Biochemist: The target is the bacterial DNA polymerase beta subunit.

Target sequence: MGAMAFQDVPMAVEISSTLPDNLALERFCRRHHIVRLSVFGSAAREEIQPQSDVDFLVEYEAGHRHSLVALQQMEDELSELCGGRKVDLVNPRYLNPRLRDRILAEARLQYAEG

Starting binder: MLTPEQRRDLERIRERLSRAYLEGPEAVRRAYLEERAKLRRYAKGSATARRIVRHLARQFGLPQ

Co-folded model of the target and the binder:
């Protein structure tokens, strides 16, 4: 009887292919001066559909700003890491306060500078 | 594809919305409504502009 409890081999099989792996995401965030990145919306609630957009909360290094064109390029790069899904990068600093509280309560951390 | 003029104008509008945000949600809405015709015109003519206008609306909690 050599049955190991297969339930101890875990939840790795439940890692969504919709979200990028940690190494690719870390390289992306470091390249773009991101200190914190979380998902919210359907991805955070695990309600994502095959063509759903992925909503990200993004916090940048203090004093760092991206042009609107640079933000577009960042969204395209992150989209490729998310299997080609469209992505939105939202800065929590400028969210409507009522919306911010709701989004922050559901957000799931994906990357934080260490 | 954005022209240099469109880029500068969209950046100006983002800055205006950012300043209005410090005053409160009513100021943001007023600034957005004053820029809305131009934003819609840019979005109609360019997929890149359309994505930027969507970004601004989502960022500032505005109707798309």

All structures and outcomes here are computed, with each effect judged at a predicted binding interface rather than measured.

What happens with binder His55 to Tyr?

Structural biologist: It is predicted to bind better. His55, in the binder's third helix, hydrogen bonds to the backbone of target Leu89. Tyrosine gives up that bond and lies against Leu68 and Leu71 on a target helix, whose hydrophobic side chains probably suit the larger ring. This candidate becomes the reference.

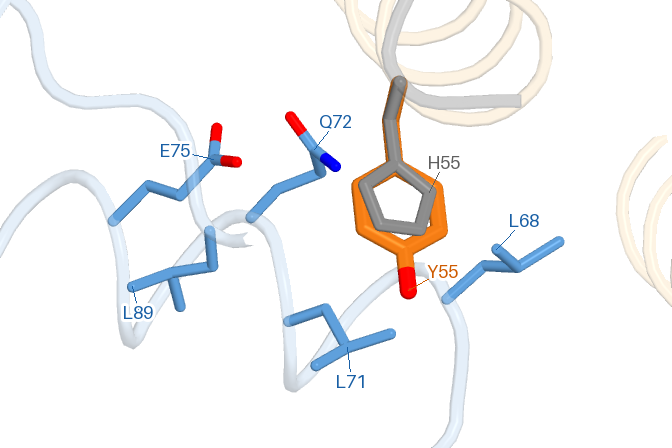
Binder His55 to Tyr near target Leu68, Leu71 and Leu89, with the old side chain gray, the new one orange and target residues blue. The close-ups each come from a single predicted structure, whose polar contacts are dashed; a bond that most other predictions lack is treated as absent in the text.

Biochemist: And Phe60 to Leu, further along that helix?

Structural biologist: It comes out far behind in the prediction. Phe60 rests against Tyr94 in a target loop, whereas leucine only grazes target Asn96. The binder shifts: its Tyr21 and Leu22 make new contacts, but its Glu11 loses hold of target Leu68. The aromatic pairing may help set the whole binder's position.

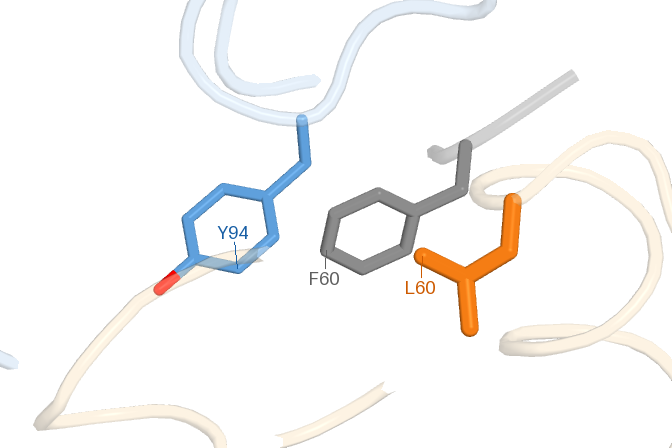
Binder Phe60 to Leu beside target Tyr94.

Biochemist: What about Phe60 to Ile?

Structural biologist: That is predicted to bind much worse, and the binder cannot be placed reliably. Isoleucine is hydrophobic, but like leucine it presumably cannot replace a flat ring against target Tyr94.

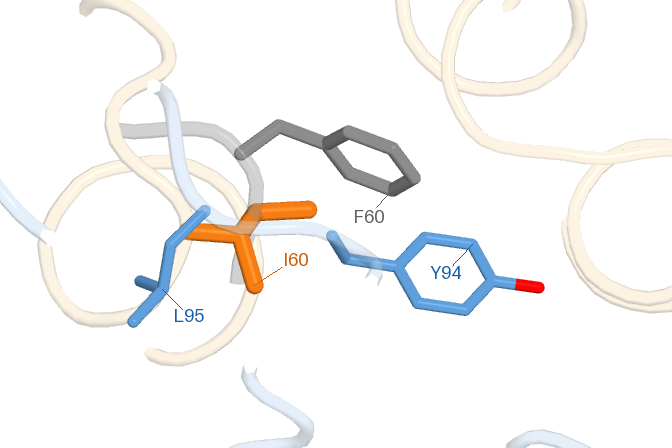
Binder Phe60 to Ile near target Tyr94 and Leu95.

Biochemist: How does Leu10 to Ile fare, in the binder's first helix?

Structural biologist: The prediction puts it far behind. Leu10 only brushes target Leu68, yet with isoleucine the binding position becomes uncertain. So light a contact hardly explains this, though leucine's shape may matter to the binder's own packing.

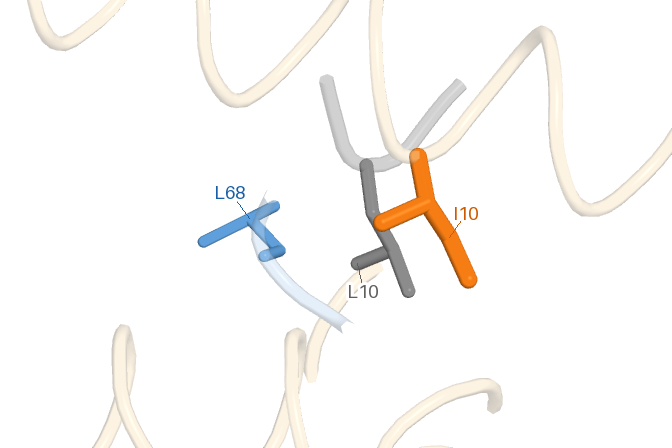
Binder Leu10 to Ile near target Leu68, with the candidate overlaid on the reference pose.

Biochemist: And Leu56 to Gly?

Structural biologist: It is predicted to be very damaging. Leu56 also has only a glancing contact with target Leu68, and the glycine candidate finds no dependable placement. Glycine removes the side chain and makes helices more flexible, so it may loosen the third helix.

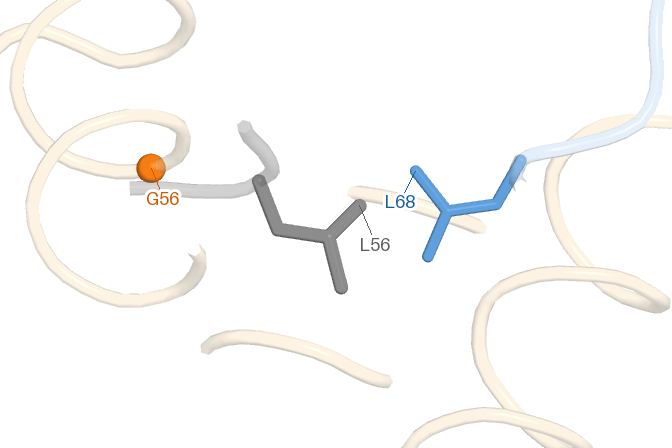
Binder Leu56 to Gly near target Leu68.

Biochemist: What does Arg14 to Gln do?

Structural biologist: Predicted binding is much worse. Arg14, in the first helix, hydrogen bonds to the backbone of target His66 and leans on Leu68, although it sits near the like charge of target Arg65. Glutamine removes that repulsion, but leaves the pose in doubt. Arginine's reach and hydrogen bonding seem to outweigh the cost of its charge.

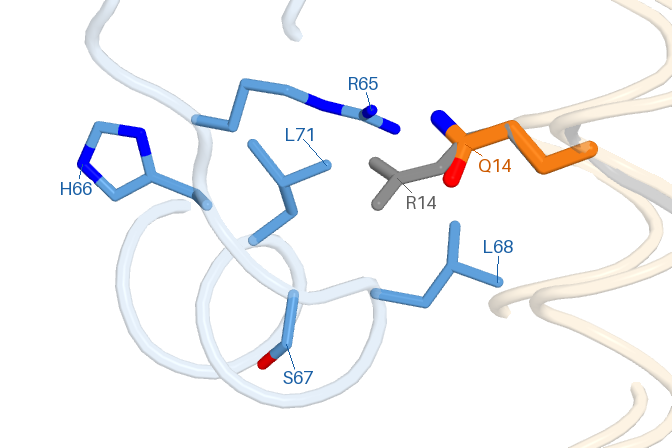
Binder Arg14 to Gln near target Arg65, His66 and Leu68, overlaid on the reference pose.

Biochemist: And Leu2 to Gln, in the binder's opening loop?

Structural biologist: This also falls far behind in the prediction. Leu2 just skims target Val69, and with polar glutamine no clear binding arrangement emerges. The contacts do not account for such a large effect.

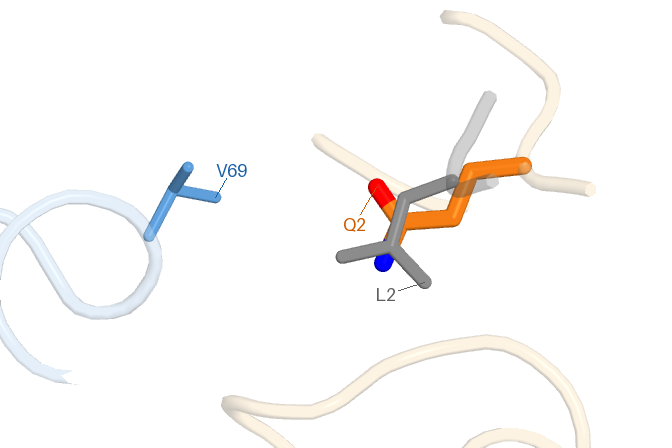
Binder Leu2 to Gln near target Val69, overlaid on the reference pose.

Biochemist: What about Leu10 to Met?

Structural biologist: It is predicted to bind far worse, with no trustworthy pose to compare against leucine's faint contact with target Leu68. Methionine and isoleucine are both hydrophobic, so the position seems to need leucine's particular shape.

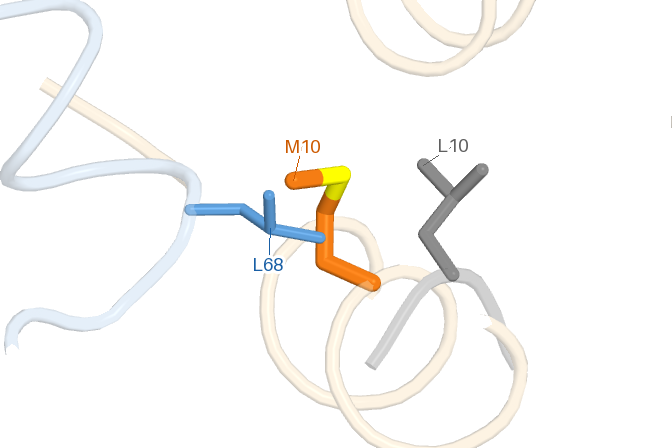
Binder Leu10 to Met near target Leu68, overlaid on the reference pose.

Biochemist: How about Arg7 to Gln?

Structural biologist: That substitution is predicted to be advantageous. Arg7, in the first helix, lies against target Val69, and glutamine does the same. A neutral side chain may sit more comfortably beside valine, but the unchanged contact leaves the cause open. The reference now carries Gln7 and Tyr55.

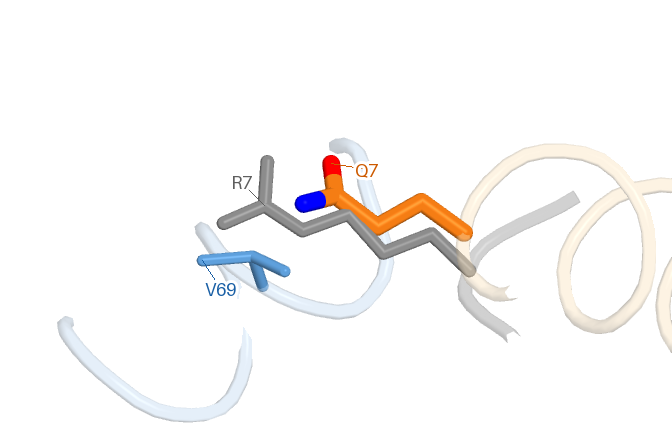
Binder Arg7 to Gln beside target Val69.

Biochemist: And Arg14 to Gly?

Structural biologist: It comes out far behind in the prediction, with the binder's placement unresolved. Glycine has no side chain to bond with the backbone of target His66 or to cover Leu68. As with glutamine, shedding the charge apparently cannot make up for losing those contacts.

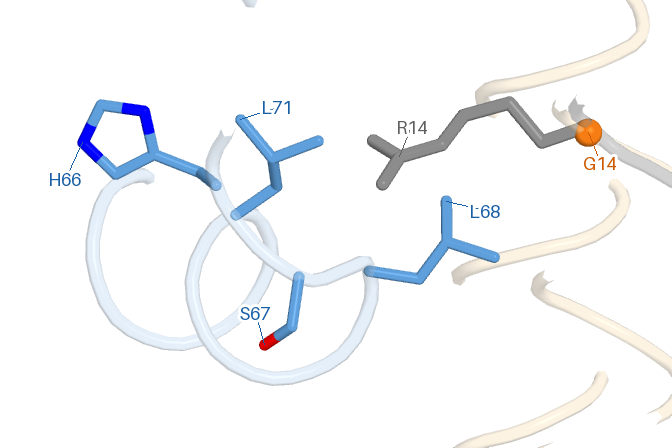
Binder Arg14 to Gly near target His66 and Leu68, overlaid on the reference pose.

Biochemist: What happens with Glu11 to Asn?

Structural biologist: It is predicted to be highly damaging. Glu11, in the first helix, both touches target Leu68 and hydrogen bonds to its backbone. With asparagine, the model cannot settle on a pose. Being shorter and uncharged, asparagine may be unable to make that bond as well.

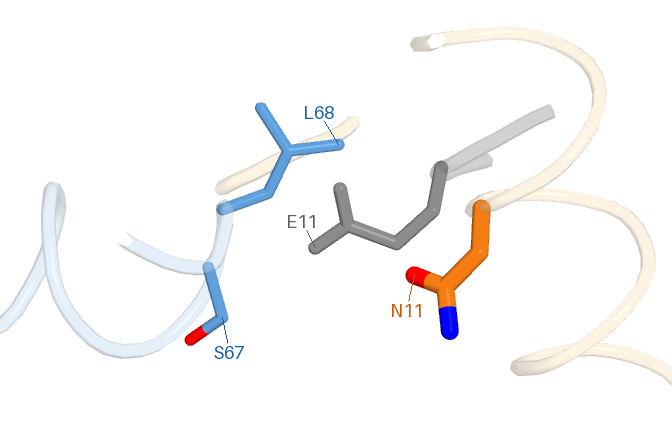
Binder Glu11 to Asn near target Ser67 and Leu68, overlaid on the reference pose.

Biochemist: And Leu22 to Lys?

Structural biologist: The candidate is predicted to bind much worse and has no reliable placement. Leu22, late in the first helix, makes no consistent contact with the target, so the contacts offer no explanation.

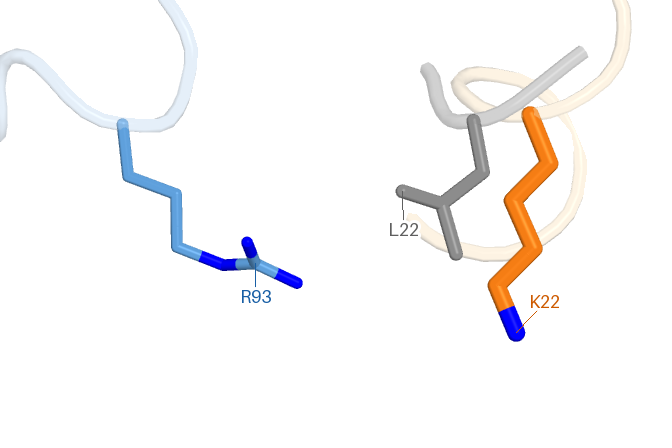
Binder Leu22 to Lys with target Arg93, overlaid on the reference pose.

Biochemist: What about Glu15 to Lys?

Structural biologist: It lands far behind in the prediction. Glu15, in the first helix, forms a salt bridge with Arg65 in a target loop, while lysine makes no lasting target contact. The reversal takes away the arginine's acidic partner and probably adds repulsion.

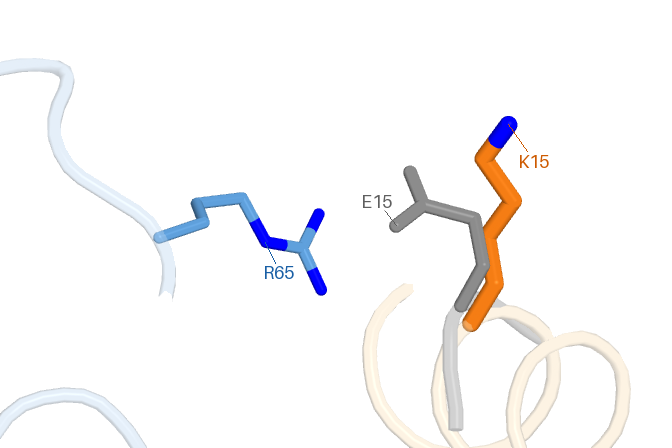
Binder Glu15 to Lys near target Arg65.

Biochemist: And Glu15 to Met?

Structural biologist: That too is predicted to bind far worse, and its pose is uncertain. Methionine brings no positive charge, so losing the salt bridge to target Arg65 is the likelier problem common to both substitutions.

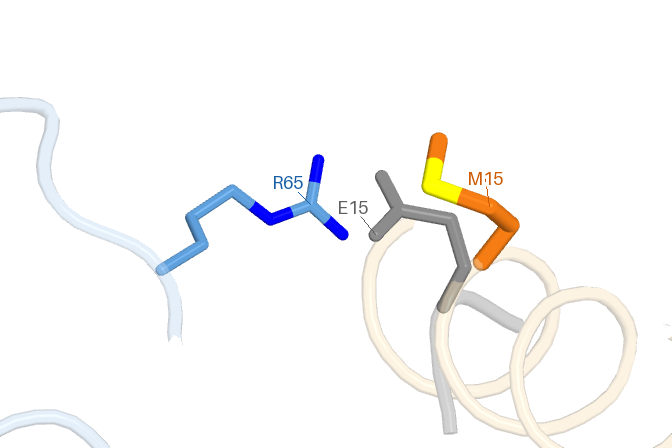
Binder Glu15 to Met near target Arg65, overlaid on the reference pose.

Biochemist: How does Phe60 to Arg do?

Structural biologist: It is predicted to be severely damaging, leaving no convincing arrangement of the complex. Arginine can stack on aromatic rings, but here it apparently cannot stand in for phenylalanine against target Tyr94. All three replacements point to a need for the ring.

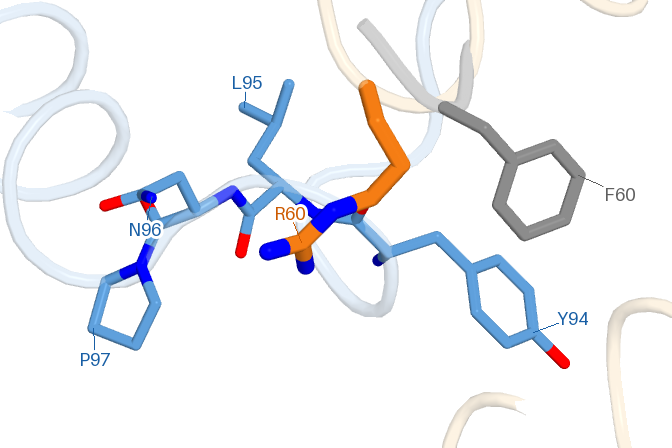
Binder Phe60 to Arg near target Tyr94, Leu95, Asn96 and Pro97, overlaid on the reference pose.

Biochemist: And Ser18 to Glu?

Structural biologist: It comes out ahead in the prediction. Ser18, in the first helix, touches target Tyr94. Glutamate keeps that contact and adds a salt bridge to target Arg65. Binder Glu15 loses its own bridge to that arginine, while binder Arg14 now rests against it. Position 18 may be the better place for the acidic partner, since one side chain reaches both target loops. Glu18 joins Gln7 and Tyr55 in the reference.

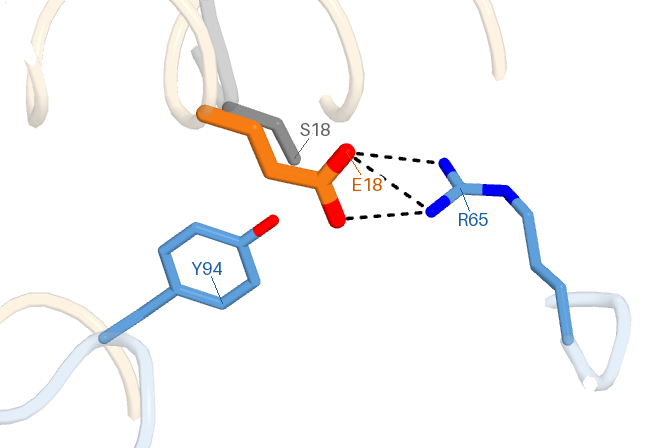
Binder Ser18 to Glu with target Arg65 and Tyr94.

Biochemist: What does Leu10 to Met do in this reference?

Structural biologist: Again it is predicted to bind much worse, and the binder's position is unclear. Leucine still makes only marginal contact with target Leu68, so the inference remains that its shape supports the binder itself.

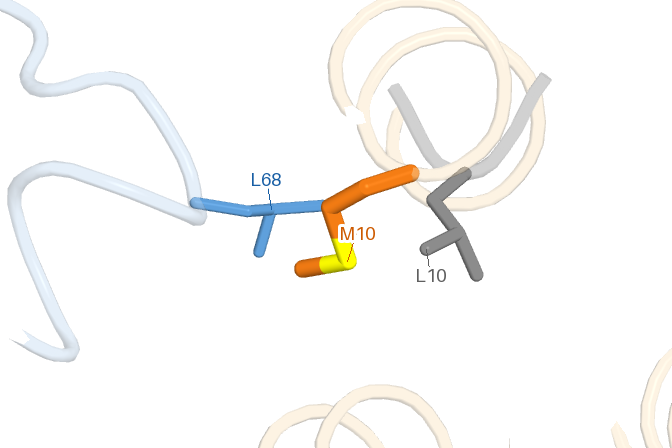
Binder Leu10 to Met near target Leu68, overlaid on the pose of the Glu18 reference.

Biochemist: And Glu18 to Asp?

Structural biologist: The prediction places it far behind. Aspartate keeps both the salt bridge to target Arg65 and the contact with Tyr94. Nearby, binder Tyr21 gains a hydrogen bond to the backbone of target Arg93 but no longer lies against Leu95. The shorter acid may strain the fit, though these small changes do not fully explain the drop.

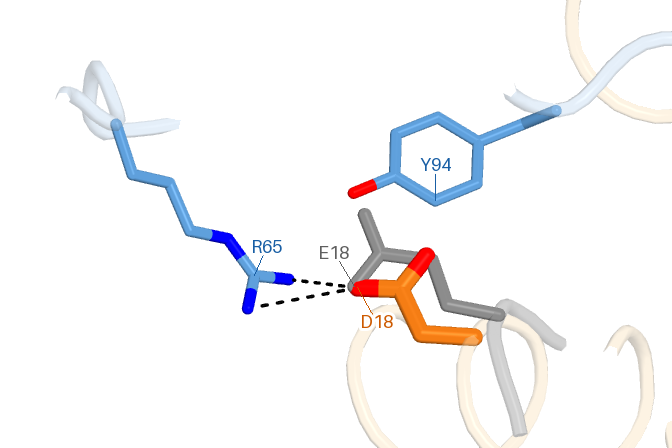
Binder Glu18 to Asp with target Arg65 and Tyr94.

Biochemist: Which design is best overall?

Structural biologist: The one combining His55 to Tyr, Arg7 to Gln and Ser18 to Glu. It is predicted to bind far better than the starting binder, and its interface is modelled with confidence.

Final binder: MLTPEQQRDLERIRERLERAYLEGPEAVRRAYLEERAKLRRYAKGSATARRIVRYLARQFGLPQ

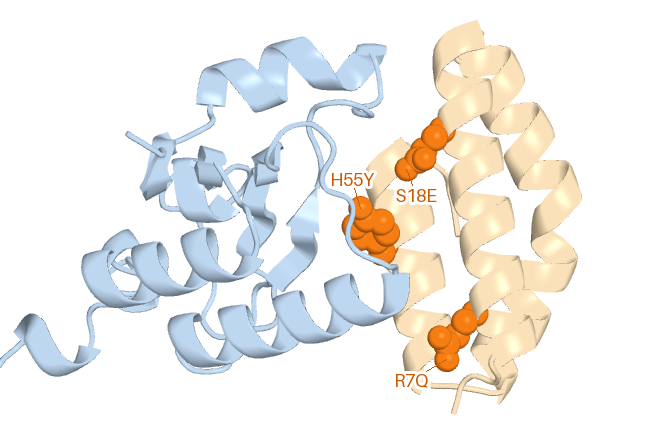
The final complex, with the target pale blue, the binder pale orange, and the substituted Gln7, Glu18 and Tyr55 side chains as orange spheres.

Biochemist: So what does this target want from a binder?

Structural biologist: The predictions favor covering target Leu68 and Leu71 with an aromatic side chain, binder Tyr55, and meeting target Tyr94 with another, binder Phe60. In the first helix they favor long polar side chains: Glu11 and Arg14 to bond with the backbone of target Leu68 and His66, and Glu18 to pair with target Arg65. Neutral Gln7 is preferred to arginine beside target Val69.

Other contacts are modelled but untested by substitution. Binder Arg51, Arg54 and Arg58 meet the target's acidic Glu75, Asp76, Asp55 and Asp88. Binder Tyr21 and Gln59 engage the loop around target Tyr94, and binder Ile52 adds cover for target Leu68.

The predictions argue against removing the ring at binder position 60, shortening the side chains at 11, 14 or 18, or leaving target Arg65 without an acidic partner. They also favor keeping binder Leu2, Leu10, Leu22 and Leu56, since little contact with the target does not mean a position is free to change.